Client: What is the target?

Consultant: A nucleotide-binding universal stress protein of the UspA family, from Flavobacteriaceae, possibly just one domain of it.

Client: Here is its sequence: MKNYKYKILVLSDLKNTADTMLKSTISLAKMIDGEIDFLCVKKPSEIVKKENQLSAMRVINEEHFTAKKEILNLIKPVSEAYSIKINHTLSYGNVKSEIGKYIKEHQPDIIVLGKRKSKGFNLLGDNITQFVLNNHAGTIMISTNKNALEPDKKLSLGILNDIKETSNLEFTKNLLENTHKPLKSFKLVKNSNEKNQVSLNDMETVEYVFEENDNAIKNISNYLSKSNINLLCIDRENEKNKNSKHVLKSDINNLINNFNVSLLLTNGHQLKLK

And here is the starting 71-residue minibinder: MKTAEELMKEGYIQGPEIDEKTNSVKLFFPKIILIIKAPDKSKTFEERQRILAKYYQEVAEQIEKEEKEKQ

Co-folded model of the target and the binder:
């Protein structure tokens, strides 16, 4: 049995983006030596009341079999194509409660979510993202369908602001070793005349520096697309600093809503404990 | 579409500022500062110029696109 360094939890409702999200997760897992757990939670309220207990039991069993078959049909092709084991769990109950219970019991290092489409009303995904942000202090990947990570291909990594304090971590080194060069860095500064901050040592980089204003997030998003970035790394940690930390912390939901690339919201403090 | 070199001659782009300690080059566009670390000094002059020009051109194209969208 392999002894993996990181535990990765993928949360899915089995909707359209699950295949792409699994491929992105496999890509990450191969770079960092991660074990993949796939969790699907179903609501019991989808069960129709029946005239008797036997008929209700039959409907419950049919729904379980169908859901289990859907999970296997999703997982088996990608697991075989990329030669990686994906553990799976099907749970029933309140979605947030079951996710919270799973997180507490299994203590994943990384949680992967799919980004919801901005069109149409579907509140379930939005609520789950905020729940995970509030209940998982560790690393979170928010996966998108467009320009997604692909297994066994080099990453096109972008860094939002600085990762200098975490650059020596094995997790970070694994990402940097697996990305196209030059490394792309995107910085927000309060004043265009602020002293230039040192990029990662000994690495070829291109740094795009923007003055902090109402359009800065949109401008960064445009350059992310132009640069074909497929994963943007963002430090979610609290740091001793002047004011930049408040901007990042208060803007996480804004970043999720405005960036169309997959996001990796890292916690360097938690990564140091591994 | 104008190249980054053409934009420099027209004064639209300021620079380059070279920092030998960090082996980096800064370019100042109207709304963005581009900092390029390590065109490899071992490369030929032509190779280094082509690498720098690629990134200059990417930013220039984005700025031109943004200006057209405002009009």
């Amino acid at each position: 049995m392999k002894n993996y360094k990181y535990k990765i939890l993928v949360l899915s409702d089995l909707k359209n983006t699950a295949d792409t999200m699994l491929k992105s997760t496999i890509s990450l897992a191969k770079m960092i030596d991660g074990e993949i757990d796939f969790l699907c939670v179903k609501k019991p309220s989808e069960i129709v009341k029946k005239e008797n207990q036997l008929s209700a039991m039959r409907v419950i069993n049919e729904e379980h079999f169908t859901a289990k078959k859907e999970i296997l049909n999703l997982i088996k092709p990608v697991s075989e194509a990329y030669s990686i084991k994906i553990n799976h769990t099907l749970s029933y109950g309140n979605v947030k409660s079951e996710i919270g219970k799973y997180i507490k019991e299994h203590q994943p290092d990384i949680i992967v979510l799919g980004k919801r489409k901005s069109k149409g009303f579907n509140l379930l995904g939005d609520n789950i993202t905020q729940f995970v942000l509030n209940n998982h202090a560790g690393t979170i990947m928010i996966s998108t369908n467009k320009n997604a990570l692909e297994p066994d291909k080099k990453l096109s990594l972008g860094i939002l602001n600085d990762i200098k304090e975490t650059s020596n971590l094995e997790f970070t080194k694994n990402l940097l070793e697996n990305t196209h060069k030059p490394l792309k860095s995107f910085k927000l500064v309060k004043n265009s005349n602020e002293k230039n901050q040192v990029s990662l040592n000994d690495m070829e980089t291109v740094e795009y520096v923007f003055e902090e204003n109402d359009n800065a997030i949109k401008n960064i998003s445009n350059y992310l697309s132009k640069s074909n970035i497929n994963l943007l790394c963002i430090d979610r940690e609290n740091e001793k600093n002047k004011n930049s930390k408040h901007v990042l912390k208060s803007d996480i939901n804004n970043l999720i809503n405005n960036f169309n690339v997959s996001l990796l919201l890292t916690n360097g403090h938690q990564l140091k404990l591994k | 579409m104008k190249t980054a070199e053409e934009l420099m001659k027209e004064g639209y782009i300021q620079g380059p500022e070279i920092d030998e300690k960090t082996n980096s080059v800064k370019l100042f566009f109207p709304k963005i500062i581009l900092i390029i670390k390590a065109p490899d000094k071992s490369k030929t002059f032509e190779e280094r110029q082509r690498i720098l020009a690629k990134y200059y051109q990417e930013v220039a194209e984005q700025i031109e696109k943004e200006e057209k969208e405002k009009q």

Where is the site?

Consultant: It centres on the target's strand from Thr205 to Phe210, with the preceding loop, nearby Pro182 and Lys184, and a helix carrying Tyr223 and Lys226. The binder's third strand pairs with that strand, and its second helix packs alongside. Every structure and binding effect here is computed, not measured.

Client: How would you describe the impact of I63V on binding?

Consultant: Negligible, by prediction. Ile63, in the binder's second helix, has no stable target contact, and the smaller valine only grazes the target's Tyr223. The starting design remains the template, the best design so far.

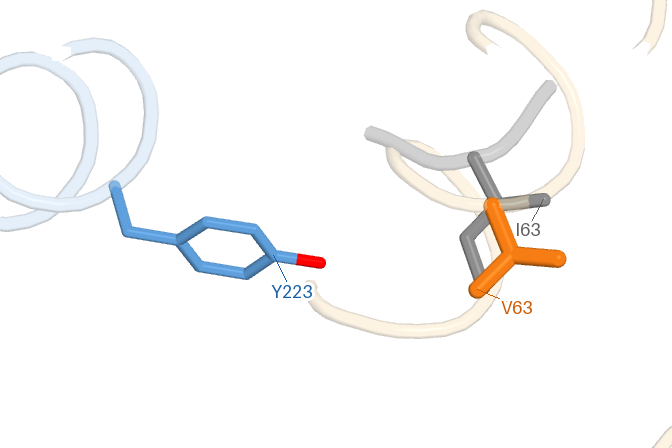
I63V near Tyr223, with the old side chain gray, the new one orange and target residues blue. Dashes in these pictures mark polar contacts in a single prediction; the text counts only contacts that most of the models share.

Client: Does the I36Q/K37Y variant bind more tightly than the template?

Consultant: No, predicted binding is weaker. In the binder's pairing strand, Ile36 packs against the target's Val206, and Lys37 shares a backbone hydrogen bond with Thr205. The variant cannot be placed reliably. Polar glutamine may suit valine poorly, but the two mutations cannot be judged separately.

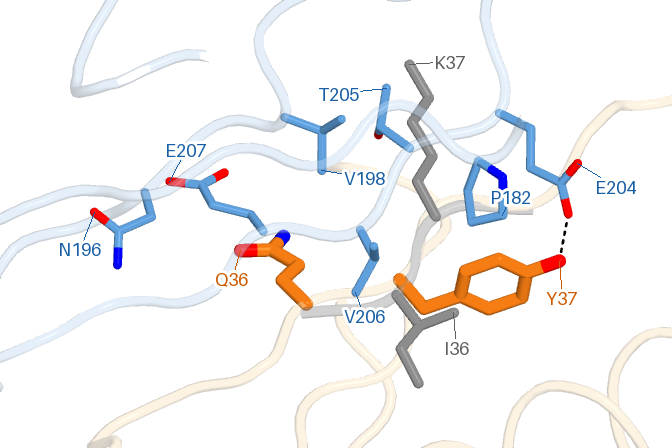
I36Q/K37Y with the target's Glu204, Thr205, Val206 and Glu207.

Client: Say whether K26Q/I35N raises binding.

Consultant: It doesn't; modelled binding is flat. Lys26, in the binder's second strand, rests on the target's Asn196, which glutamine hardly reaches. Asn35 gives up isoleucine's packing against the target's Glu207 and Val209, but keeps the backbone bond to Glu207 and adds another hydrogen bond to it, perhaps compensating.

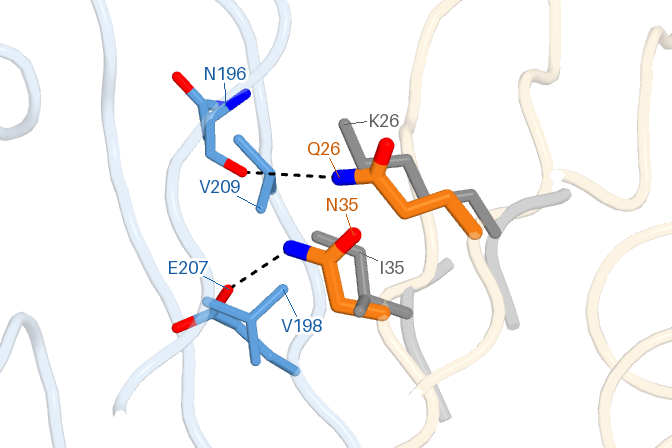
K26Q/I35N with the target's Asn196, Glu207 and Val209.

Client: Identify the impact of L34Q on binding strength.

Consultant: Predicted strength falls sharply. Leu34, in the pairing strand, lies against the target's Tyr208, and with glutamine no dependable bound arrangement emerges. Covering an aromatic ring probably calls for a nonpolar side chain, since burying an amide without hydrogen-bond partners is costly.

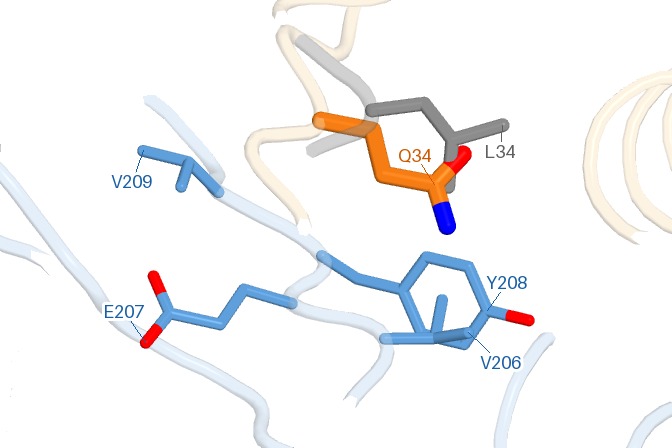
L34Q beside the target's strand from Val206 to Val209.

Client: Briefly: Y55W and binding?

Consultant: Impairs it, in the model. Tyr55, on the binder's second helix, fits against the target's Pro182, Lys184 and Val206. With tryptophan, the binder's placement becomes uncertain. The larger ring may not fit there.

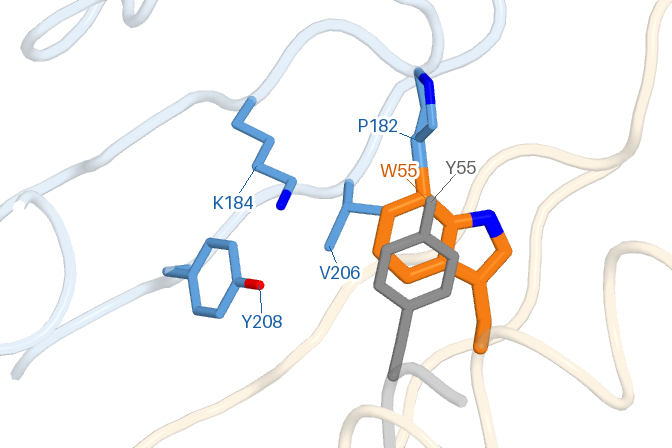
Y55W among the target's Pro182, Lys184, Val206 and Tyr208.

Client: Does R48K tend to improve or spoil binding?

Consultant: It tends to improve predicted binding. Neither residue at this second-helix position holds a target contact. Elsewhere, the binder's Glu58 gains packing against the target's Tyr208, while Tyr55 loses Pro182. The effect seems indirect, and the contacts don't clearly explain it. This variant becomes the template.

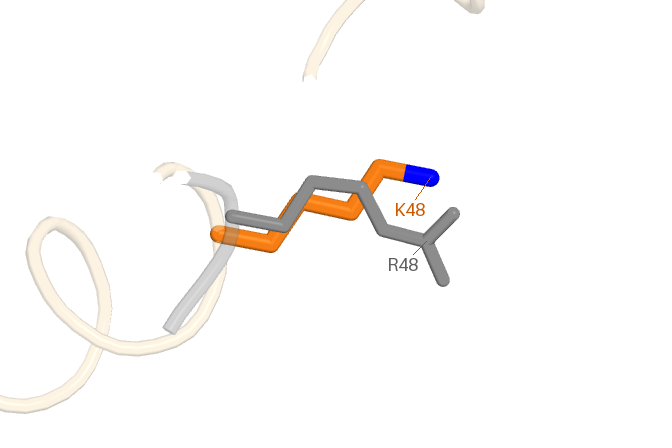
R48K, with no target residue close enough to draw.

Client: What impact does K37R have?

Consultant: Negative, the predictions suggest. In this template, the binder's Lys37 hydrogen-bonds to the backbone of the target's Leu200. Arginine loses that bond, keeps the Thr205 pairing and forms a salt bridge with Glu207, but approaches the target's similarly charged Lys187. The binder's Glu58 also leaves Tyr208, while Tyr55 gains Lys184. The losses may outweigh the gains, and lysine stays.

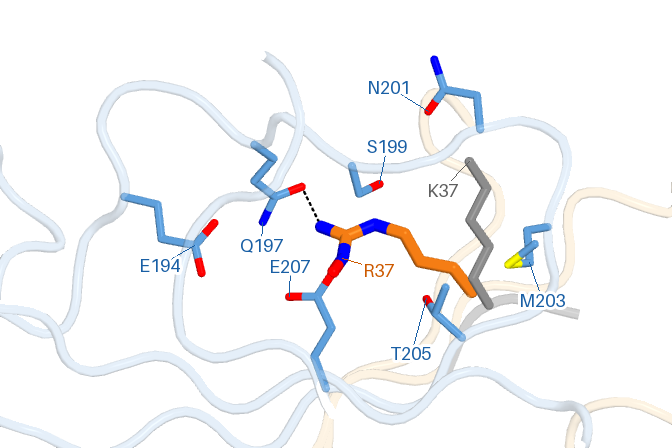
K37R with target residues including Asn201, Thr205 and Glu207.

Client: Does the A38L variant bind more tightly than the template?

Consultant: Yes, it is predicted to. Ala38, in the loop after the pairing strand, scarcely meets the target's Glu204. Leucine packs against it, plausibly using the nonpolar stretch of the glutamate side chain. The binder's Tyr55 also gains packing with Pro182 and Lys184, although its Asp40 now sits near the like charge of Glu204. The template adopts A38L.

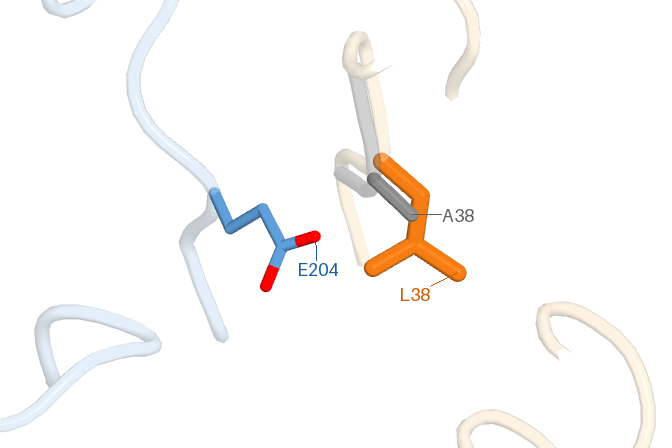
A38L beside the target's Glu204.

Client: Say whether K37R raises binding on this template.

Consultant: It doesn't; computed binding is level. Here the binder's Lys37 bonds to the backbone of the target's Asn201. Arginine drops that bond and keeps only the Thr205 pairing, without the earlier approach to Lys187. Its effect apparently depends on its surroundings. The template stands.

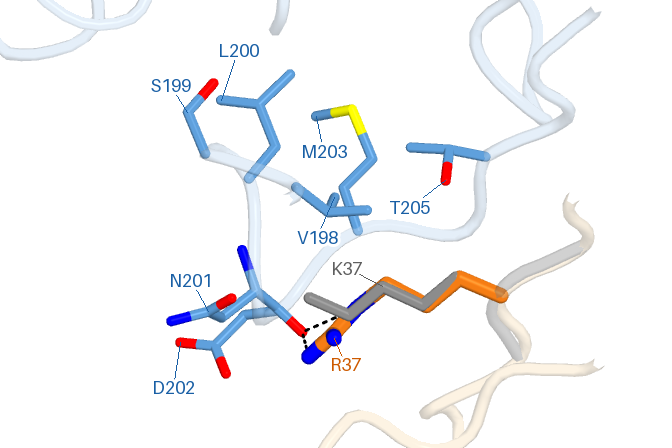
K37R with target residues including Leu200, Asn201 and Thr205.

Client: Identify the impact of K37R/L52I on binding strength.

Consultant: Predicted strength increases. Where lysine bonded to the target's Asn201 backbone, Arg37 now bonds to both the Leu200 and Asn201 backbones and packs against Asn201, keeping the Thr205 pairing. Arginine's several hydrogen-bond donors suit a loop's exposed carbonyls. The binder's Leu34 gains packing with Val206, while Ile35 loses its packing with Glu207.

Position 52, in the second helix, has no lasting target contact with either residue. Since K37R alone is neutral on the same template, L52I appears to matter, perhaps by shifting how the binder sits, though it is never tested alone. Both mutations are carried forward.

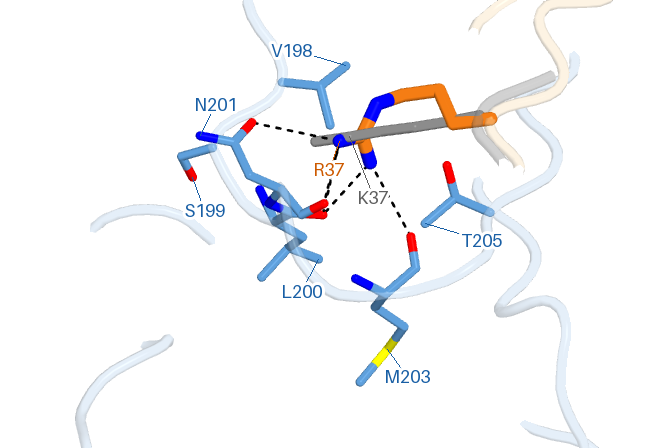
K37R with target residues including Leu200, Asn201, Met203 and Thr205.

Client: Briefly: Q57N and binding?

Consultant: No predicted effect. Neither amide at this second-helix position engages the target. The binder's Arg37 loses its packing against Asn201, at no evident cost.

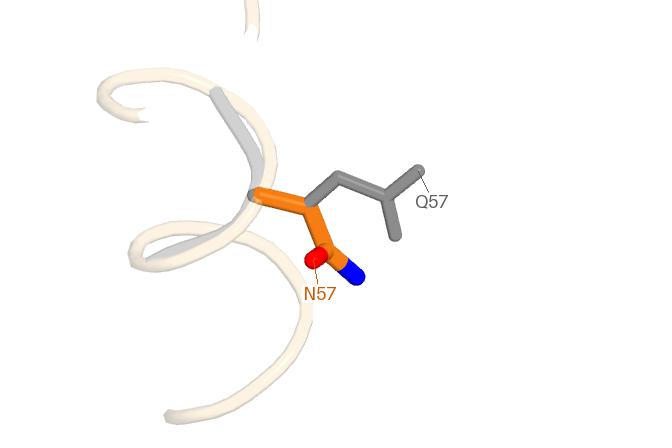
Q57N, with no target residue within drawing range.

Client: Does K43R tend to improve or spoil binding?

Consultant: It seems to do neither in the model. The binder's loop residue Lys43 packs against the target's Glu204 and forms a salt bridge with it. Arginine does both too, so either positive side chain appears to serve. Arg37 loses its Leu200 bond and Asn201 packing, and the template keeps Lys43.

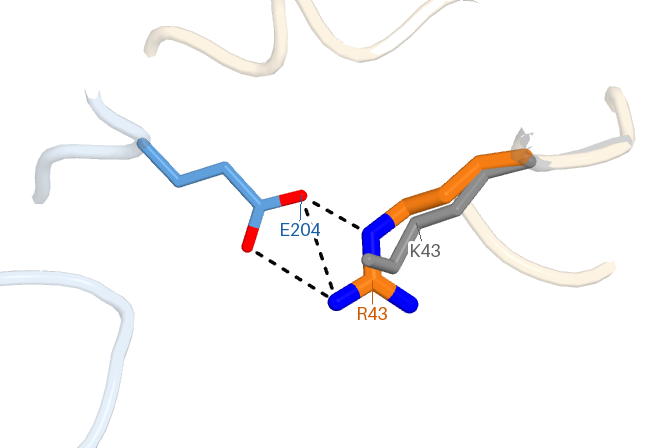
K43R beside the target's Glu204.

Client: How would you describe the impact of E67K?

Consultant: Negligible, as computed. This reverses a charge late in the binder's second helix, where neither residue has a stable target contact. Arg37 again loses its Asn201 packing, which suggests that contact is dispensable.

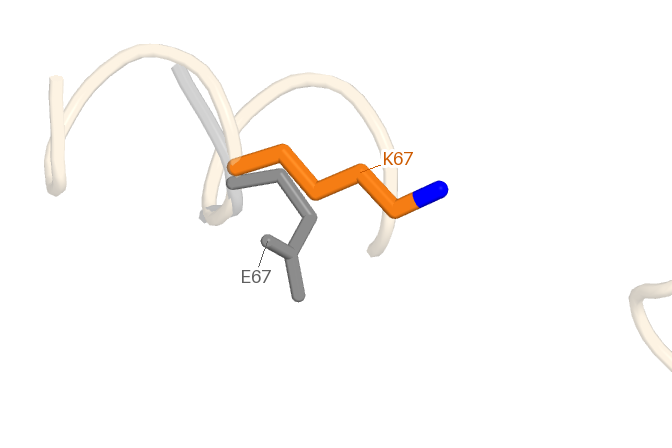
E67K, with no target residue near enough to show.

Client: Does the F45Y variant bind more tightly than the template?

Consultant: No, predicted binding is essentially unchanged. The mutation adds a hydroxyl early in the binder's second helix, and neither ring settles against the target.

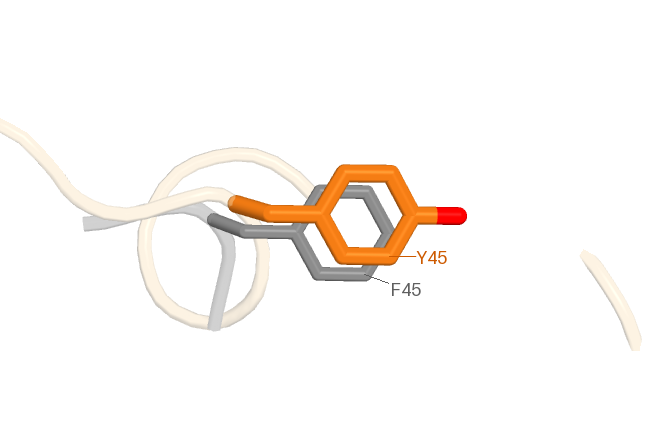
F45Y, with no target residue close enough to draw.

Client: Say whether K21E/F45Y raises binding.

Consultant: It doesn't; expected binding is flat. The added charge reversal lies in a binder loop, and neither position makes a steady target contact before or after. Neither mutation is kept.

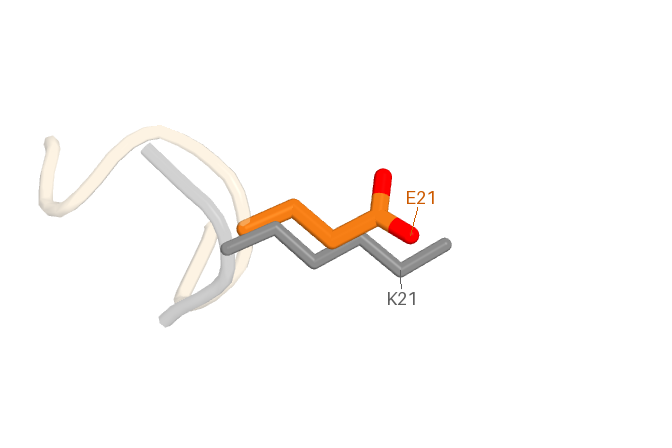
K21E, with no target residue within drawing range.

Client: Identify the impact of I35K/V59W on binding strength.

Consultant: Modelled strength drops steeply. The binder's Lys35 keeps isoleucine's backbone bond to the target's Glu207 and its packing against Val209, and adds packing against Glu207. Trp59, in the second helix, lies against the target's Tyr223, as valine does. However, the binder's Arg37 loses its Leu200 bond and Asn201 packing, and Tyr55 loses Pro182.

Similar losses are tolerated in other variants, so they hardly explain the size of the drop. Bulky tryptophan might crowd the interface, or lysine might suit the strand poorly, but neither mutation is isolated.

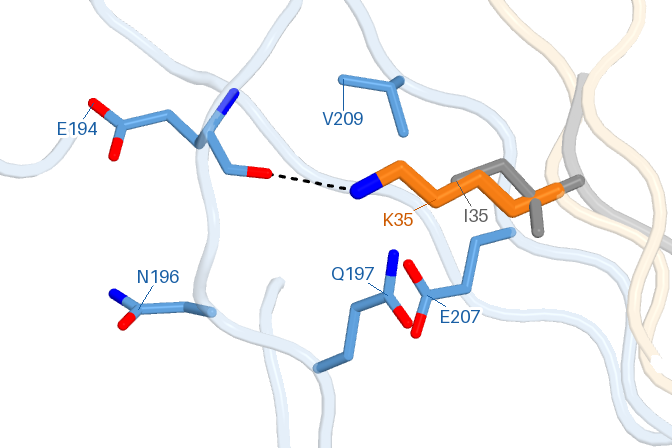
I35K with target residues including Asn196, Glu207 and Val209.

Client: Which design is best overall?

Consultant: The one carrying K37R/A38L/R48K/L52I, predicted to bind far better than the start, with a confidently modelled interface.

Its sequence is: MKTAEELMKEGYIQGPEIDEKTNSVKLFFPKIILIIRLPDKSKTFEEKQRIIAKYYQEVAEQIEKEEKEKQ

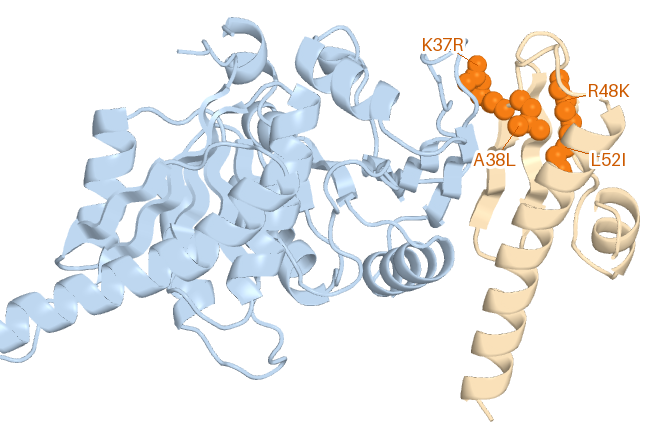
The final complex, with the target pale blue, the binder pale orange and side chains that differ from the start as orange spheres.

Client: What does this target want from a binder?

Consultant: The predictions favor a strand whose positions 33, 35 and 37 pair by their backbones with the target's Val209, Glu207 and Thr205. Nonpolar binder residues Ile32, Leu34 and Ile36 together cover the target's Val206, Tyr208, Phe210 and Tyr223.

At the target's loop, they favor leucine at binder position 38 and a positive side chain at 43, both against Glu204. Arg37 reaches that loop's backbone, but helps only in the variant that also has Ile52. Lys48 is favored without a direct contact.

On the binder's helix, the best model has Tyr55 against Pro182, Lys184 and Val206, Val59 and Gln62 against Tyr223, Glu58 hydrogen-bonded to Tyr208 and Ser227, and Glu61 salt-bridged to Lys226.

The predictions argue against glutamine at 34, tryptophan at 55, and the combinations I36Q/K37Y and I35K/V59W.